How does a binder grip a surface rich in acidic side chains, with an arginine and a few nonpolar groups among them? Covering a charge costs it its water, so the binder must offer something in return. That is the problem a nanobody faces at this site on a ChrR Cupin-like domain-containing protein. All structures and outcomes here are computed predictions about the interface, not measurements.

Target sequence: MNLYDDSHWQEASEYGSGAEKKTLRDENGKKTILLRLPENFHMANHTHVTTEQHFILDGEYKSEGKVYHKGDYQVFSAHENHGPLESEKGALVLVVWDSYQPKN

Starting nanobody: QVQLQESGGGLVQPGGSLRLSCAASGFTFSDYSMYWVRQAPGEGREWVSVIRVEGGSIYYADSVKGRFTIARDNVKNTLYLLMDSLKSDDTAVYYCAATRLNSRIHYLRYHWGQGTQVTVSS

This is the structural model for those sequences.
Amino acid sequence: MNLYDDSHWQEASEYGSGAEKKTLRDENGKKTILLRLPENFHMANHTHVTTEQHFILDGEYKSEGKVYHKGDYQVFSAHENHGPLESEKGALVLVVWDSYQPKN
Amino acid sequence: QVQLQESGGGLVQPGGSLRLSCAASGFTFSDYSMYWVRQAPGEGREWVSVIRVEGGSIYYADSVKGRFTIARDNVKNTLYLLMDSLKSDDTAVYYCAATRLNSRIHYLRYHWGQGTQVTVSS
């Protein structure tokens, strides 16, 4: 599978209107996707049941008041409420989801 | 230069039908995924439908599924949105958009039309 070609794109409904993804891995609760956020993207406050790692491959997004650009890395910890995710110019993000982790 | 021009908007009664068109020029139309996106006053953009390149998928937002039909004519370089059973909630400016997702540096870039107004009112 080529990450940047036109094949295998589908809606990323878990992220909101306009988000698209390629699913690279989906097994036993472990998931890896290539996520594309469109320009003027907005996702409201949300909580994850698993830890998500984000590797910003291109563009930018704003998360909880901080802007992340190409080359930046962020982790969204499981079971925490996270503020809005926004992108004015769009973003391409490699997202890795950990297996379920119980809250301690 | 890439150009997209929407037409076919207007005032329509609830339950009515409308067909939007988007004329495209300045690029190889059949290589692009084509989208309809709407924005109501004071609201964010809603990505209503997409028709991807030949052999690719078609998608509809839940809010319009079963009522709207997206179609493309790669010979006439035209995108369509057939809207049936219109509701007041469908009132918005409707934009067409185009993107190509390949190894070129423009894969985050969307080309946009100027929009056409659809008003659903008694």
């Amino acid at each position: 599978m080529n990450l940047y070609d036109d094949s295998h794109w589908q809606e990323a409904s878990e992220y909101g209107s306009g988000a698209e993804k390629k699913t690279l891995r989906d097994e036993n609760g472990k998931k890896t996707i290539l996520l594309r956020l469109p320009e003027n993207f907005h996702m409201a406050n949300h909580t994850h049941v698993t830890t998500e790692q984000h590797f910003i491959l291109d563009g930018e997004y704003k998360s909880e008041g901080k802007v992340y650009h190409k080359g930046d890395y962020q982790v969204f910890s499981a079971h925490e409420n996270h503020g809005p995710l926004e992108s004015e110019k769009g973003a391409l993000v490699l997202v890795v989801w950990d297996s379920y982790q119980p809250k301690n | 230069q890439v150009q997209l021009q929407e037409s076919g908007g207007g005032l329509v009664q609830p339950g009515g039908s409308l067909r939007l068109s988007c004329a495209a020029s300045g690029f190889t139309f059949s290589d692009y995924s084509m989208y309809w996106v709407r924005q109501a006053p004071g609201e964010g953009r809603e990505w209503v439908s997409v028709i991807r390149v030949e052999g690719g998928s078609i998608y509809y937002a839940d809010s319009v599924k079963g009522r709207f039909t997206i179609a493309r004519d790669n010979v006439k370089n035209t995108l369509y949105l057939l809207m049936d059973s219109l509701k007041s909630d469908d009132t918005a400016v409707y934009y067409c958009a185009a993107t190509r997702l390949n190894s070129r540096i423009h894969y985050l870039r969307y080309h946009w039309g100027q929009g056409t107004q659809v008003t659903v009112s008694s």

Numbering is sequential along each chain, and residues belong to the nanobody unless marked as the target's. Each design is made from, and compared with, the best design so far.

What does Y59->K + R100->I do? The predicted effect is strongly negative. In CDR2, Y59 rests against target E11, while R100 in CDR3 grazes target D6. The variant cannot be placed reliably, so neither substitution can be singled out.

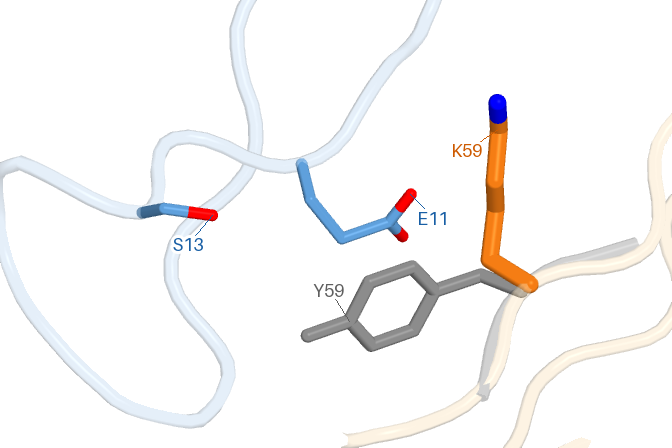
Y59->K overlaid on the earlier pose, with the old side chain gray, the new one orange, and target E11 and S13 blue. Each close-up shows one of several predicted models, with close polar atoms joined by dashes; a bond that most other predictions lack is treated as absent in the text.

How about E54->D + R104->G? The predicted effect is about neutral, and the starting design stays. Neither original residue holds the target steadily, and D54 only brushes target S7. Elsewhere, H106 meets target D58, while Y107 loses its hydrogen bonds.

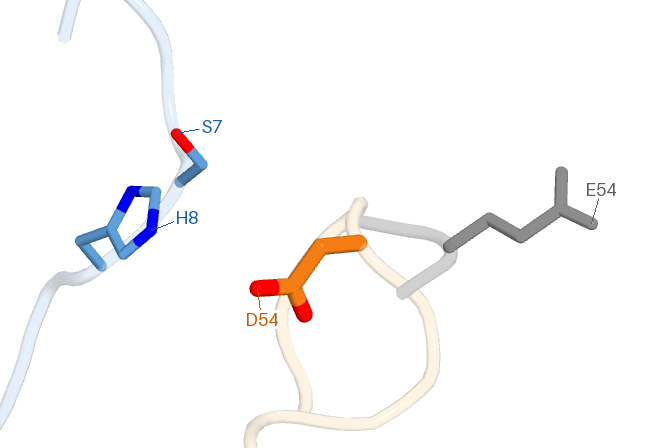
E54->D near target S7 and H8, with the old binder overlaid on the new pose.

What follows from V53->P + I58->T + R104->G + Y107->V? This is predicted to destabilize the complex, and the binding geometry becomes uncertain. Only V53 and Y107 have steady contacts to lose, the former with target D6 and the latter with target R36, D58 and L92.

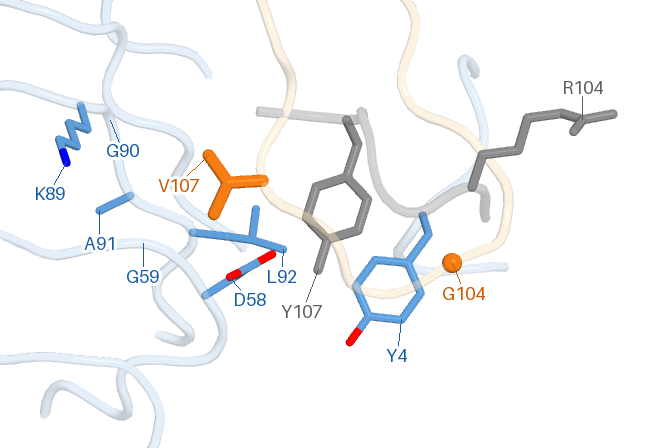
Y107->V + R104->G on the earlier pose, near target Y4, D58 and L92.

What happens with R52->L + S57->L? The effect is predicted to be negative, with no dependable pose. R52 lies against target W9 and forms salt bridges with target E11 and E20. Leucine cannot balance those charges, which may explain the loss.

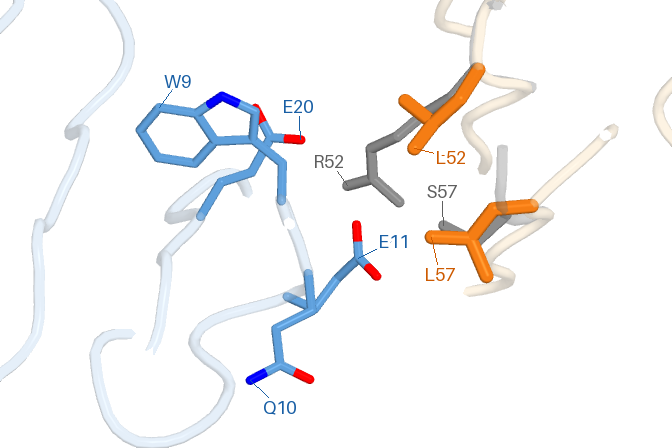
R52->L + S57->L on the earlier pose, near target W9, E11 and E20.

And S103->G + Y107->I? This pair is predicted to stabilize the complex and is carried forward. Where S103 only skims target Y4, G103 makes a backbone-to-backbone hydrogen bond, perhaps helped by glycine's flexibility. I107 gives up tyrosine's hydrogen bond to target D58 but keeps the contact with target L92 and the backbone bond to target R36.

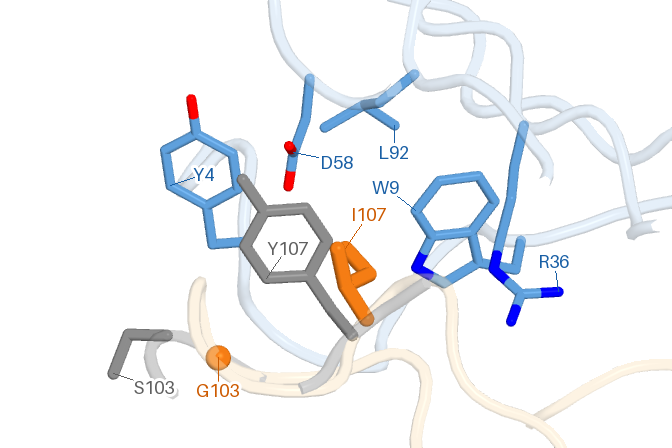
S103->G + Y107->I with target Y4, R36, D58 and L92.

Where does R52->S + R104->E lead? It is predicted to destabilize the complex greatly, leaving the pose unresolved. R104 has little contact to lose, so the likelier cause is that serine cannot replace the salt bridges of R52.

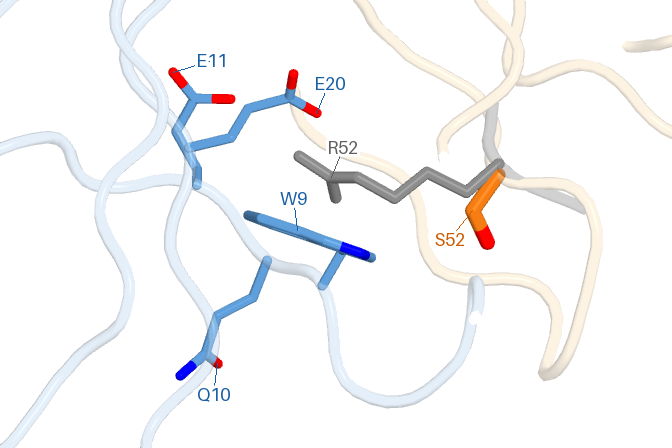
R52->S on the earlier pose, near target W9, E11 and E20.

What does T99->S alone do? Its predicted effect is positive, and it joins the best design so far. Serine keeps the hydrogen bond to target R36 without pressing against it, and Y35 in CDR1 now bonds to that arginine too. Removing a methyl group may give the arginine room to settle.

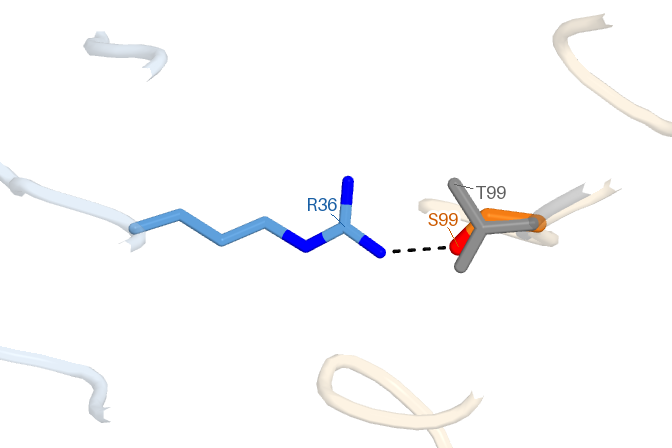
T99->S beside target R36.

How does Y35->K + S99->Y + I107->L + L108->Y fare? The predicted effect is sharply negative. The substitutions disturb both the hydrogen bonding around target E20 and R36 and the nonpolar contacts around target L92. Without a trustworthy pose, their shares remain unknown.

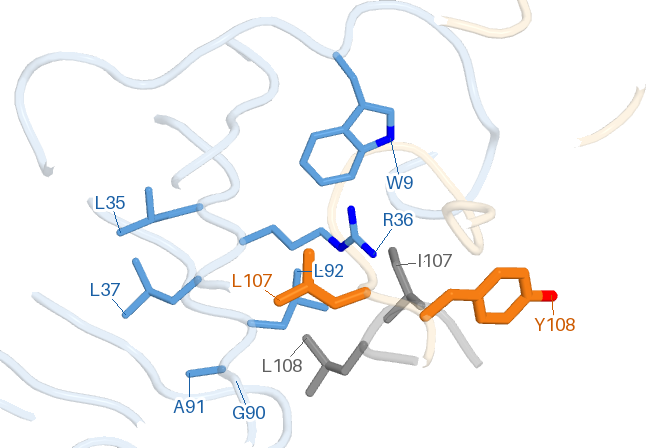
I107->L + L108->Y on the earlier pose, near target W9, R36 and L92.

What about D31->S + I58->T? The pair is predicted to destabilize the complex severely. Neither position contacts the target steadily, before or after, yet the pose shifts and Y35 loses its hold on target E20 and R36. The local contacts do not explain why.

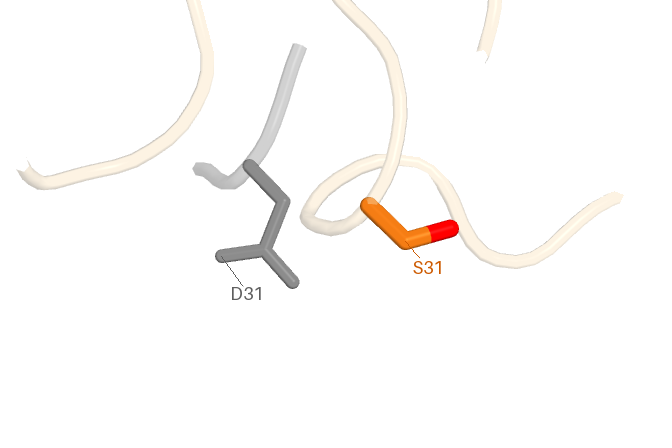
D31->S, with no target residue close enough to draw.

What comes of R52->D + I107->Y? The predicted effect is very negative, and no clear pose emerges. Aspartate would face target E11 and E20 with a like charge, a plausible penalty, though the return to tyrosine at 107 may contribute.

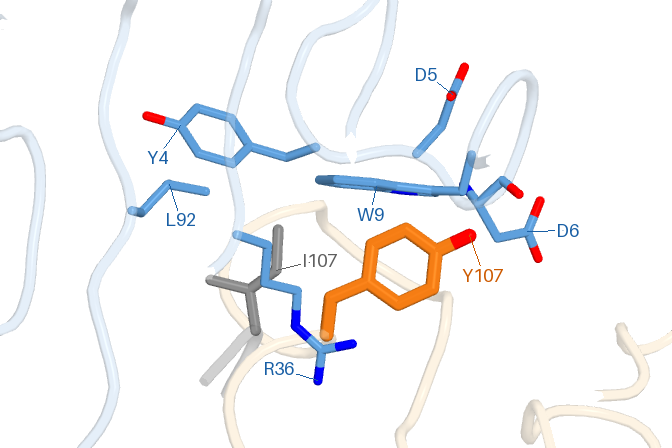
I107->Y on the earlier pose, near target W9, R36 and L92.

How does the complex respond to L101->E? Strong destabilization is predicted. Leucine nestles against target D6, W9 and R36. Glutamate gains a salt bridge to that arginine but sits close to the aspartate, and the pose shifts. Repulsion and the cost of burying a charge probably outweigh the gain.

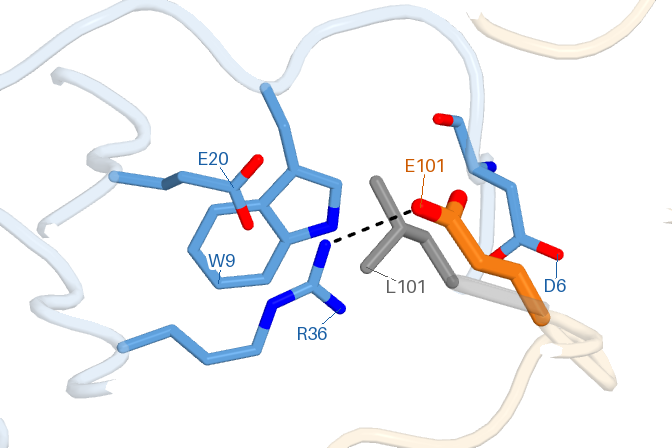
L101->E among target D6, W9, E20 and R36.

And L101->V? The predicted effect is negative, though less so than with glutamate. Valine still touches target D6 and W9 but misses target R36, and I107 loses contact with target W9. Reach seems to matter here as well as nonpolar character.

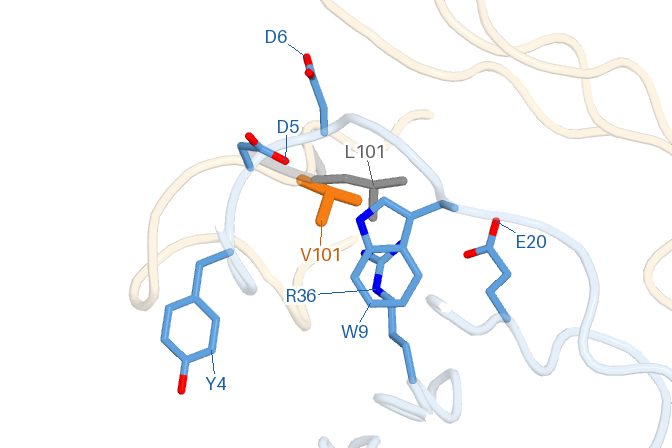
L101->V near target D6, W9 and R36.

What does N102->D + G103->Y + R109->I + Y110->R bring? It is predicted to destabilize the complex heavily, with no reliable placement. Y110 hydrogen-bonds to target R36, which an arginine could repel, and replacing G103 may upset the backbone bond to target Y4.

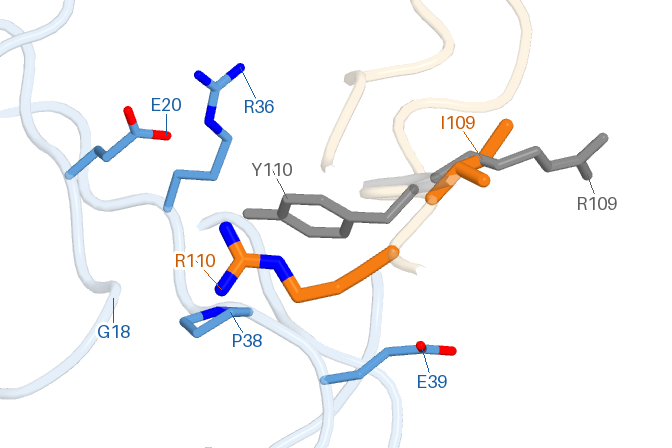
R109->I + Y110->R near target E20, R36 and P38.

What if the substitutions are R109->S + Y110->M? A large negative effect is predicted, and the pose is again uncertain. R109 makes only glancing contact, whereas Y110 lies against target R36 and P38, so losing its ring and hydroxyl is the likelier cause.

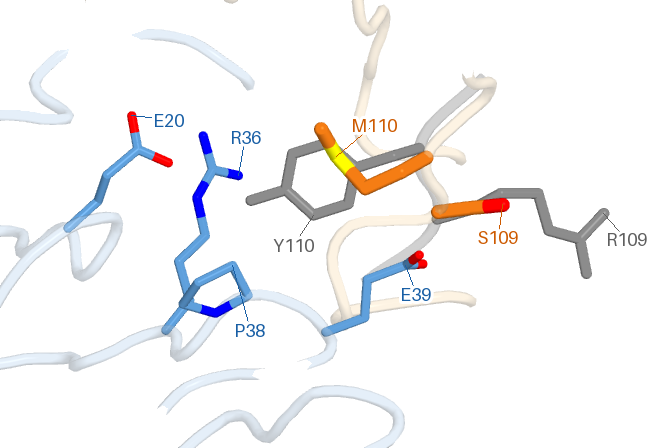
R109->S + Y110->M near target E20, R36 and P38.

How does R52->Y + V53->H + N102->R + L108->I turn out? Its predicted effect is strongly negative, without a settled pose. Every replaced residue touches the target, so the missing charge at 52 is only one possible reason.

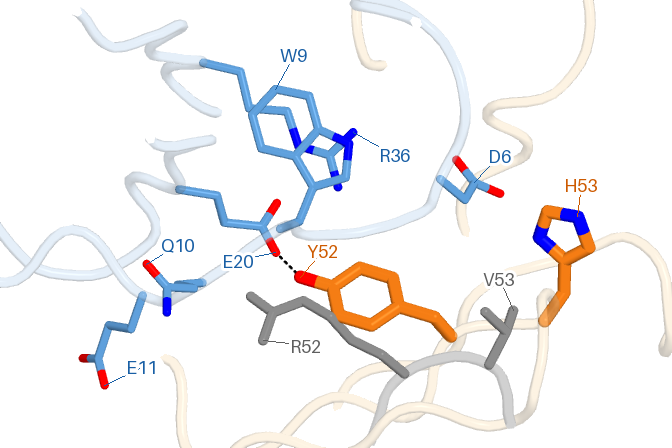
R52->Y + V53->H near target D6, W9, E11 and E20.

And V53->K + Y59->K + S99->F + Y110->W? These are predicted to destabilize the complex greatly. Larger rings at 99 and 110 might crowd target R36 while removing the hydroxyls that bond to it, but there is no credible pose to confirm this.

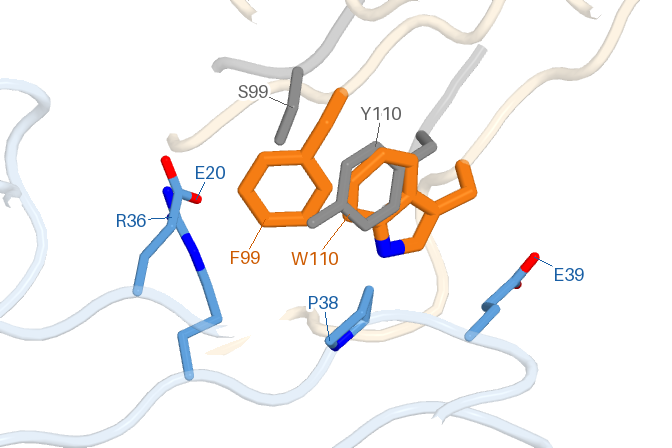
S99->F + Y110->W near target E20, R36 and P38.

What is the result of Y35->R + S99->D? The predicted effect is deeply negative, although R35 forms a salt bridge with target E20 and D99 with target R36. R35 also approaches that arginine, and CDR3 loses contacts with target Y4, W9 and L92. Where opposite target charges sit together, attracting one can apparently mean repelling the other.

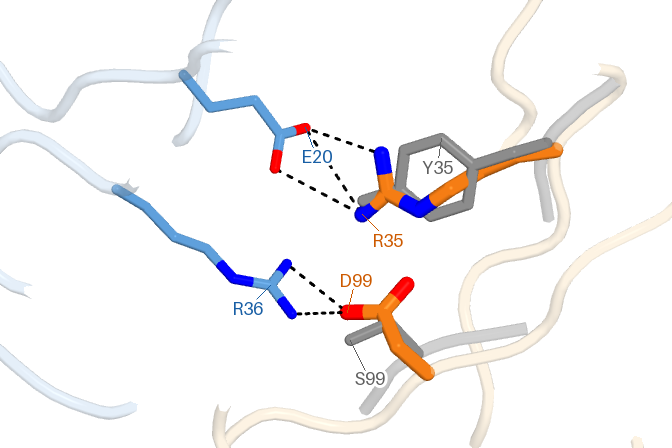
Y35->R + S99->D with target E20 and R36.

What happens with D31->S + S57->H + N102->G + I105->E? The set is predicted to stabilize the complex and is kept. H57 hydrogen-bonds to target E11, replacing serine's bond to the backbone of target W9. G102 gives up asparagine's contacts with target D5 and D6 and takes over the backbone bond to target Y4 from G103. Positions 31 and 105 make no steady contact, while H106 and Y110 gain hydrogen bonds to target D58 and E20, respectively. No one substitution can take the credit.

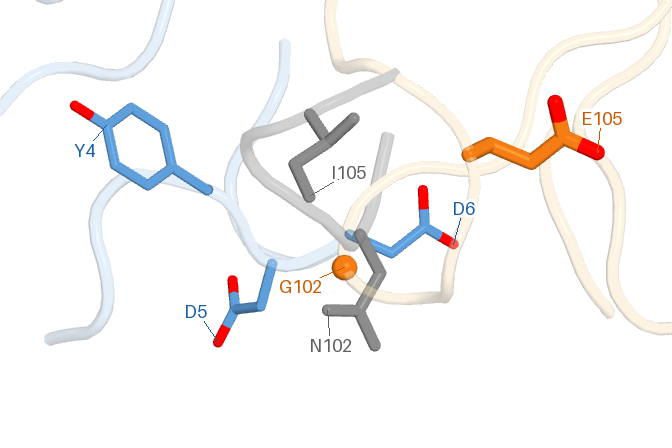
N102->G + I105->E near target Y4, D5 and D6.

How about H57->S + I107->F? The predicted effect is negative. F107 keeps isoleucine's contacts and adds target W9, while S57 returns from target E11 to the backbone of that tryptophan. Either the lost histidine bond or the bulkier ring could be responsible.

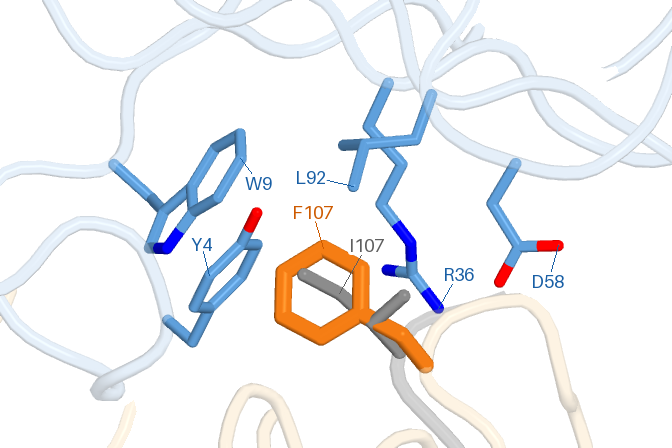
I107->F with target Y4, W9, R36 and L92.

The best design overall carries D31->S + S57->H + T99->S + N102->G + S103->G + I105->E + Y107->I. Its interface is modelled with confidence, and its complex is predicted to be far more stable than the starting one.

Final nanobody: QVQLQESGGGLVQPGGSLRLSCAASGFTFSSYSMYWVRQAPGEGREWVSVIRVEGGHIYYADSVKGRFTIARDNVKNTLYLLMDSLKSDDTAVYYCAASRLGGREHILRYHWGQGTQVTVSS

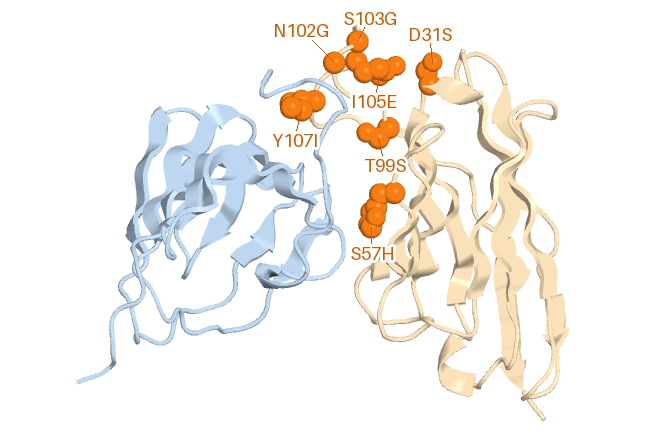
The final complex, with the target pale blue, the binder pale orange and the substituted side chains as orange spheres.

What, then, does this target want? The predictions favor arginine at 52 facing target E11 and E20, supported by H57 and Y59. Every design replacing R52 loses ground, though always alongside other substitutions. Around target E20 and R36, they favor neutral hydroxyl groups: tyrosines at 35 and 110 and a small serine at 99. Aliphatic L101, I107 and L108 cover the surface around target W9, A91 and L92, and glycines at 102 and 103 accompany a backbone bond to target Y4.

The clearest evidence, from single substitutions, supports serine at 99 and leucine at 101. The predictions argue against shortening L101 or making it acidic and, less directly, against adding charge or bulk around target R36, even when a new salt bridge results.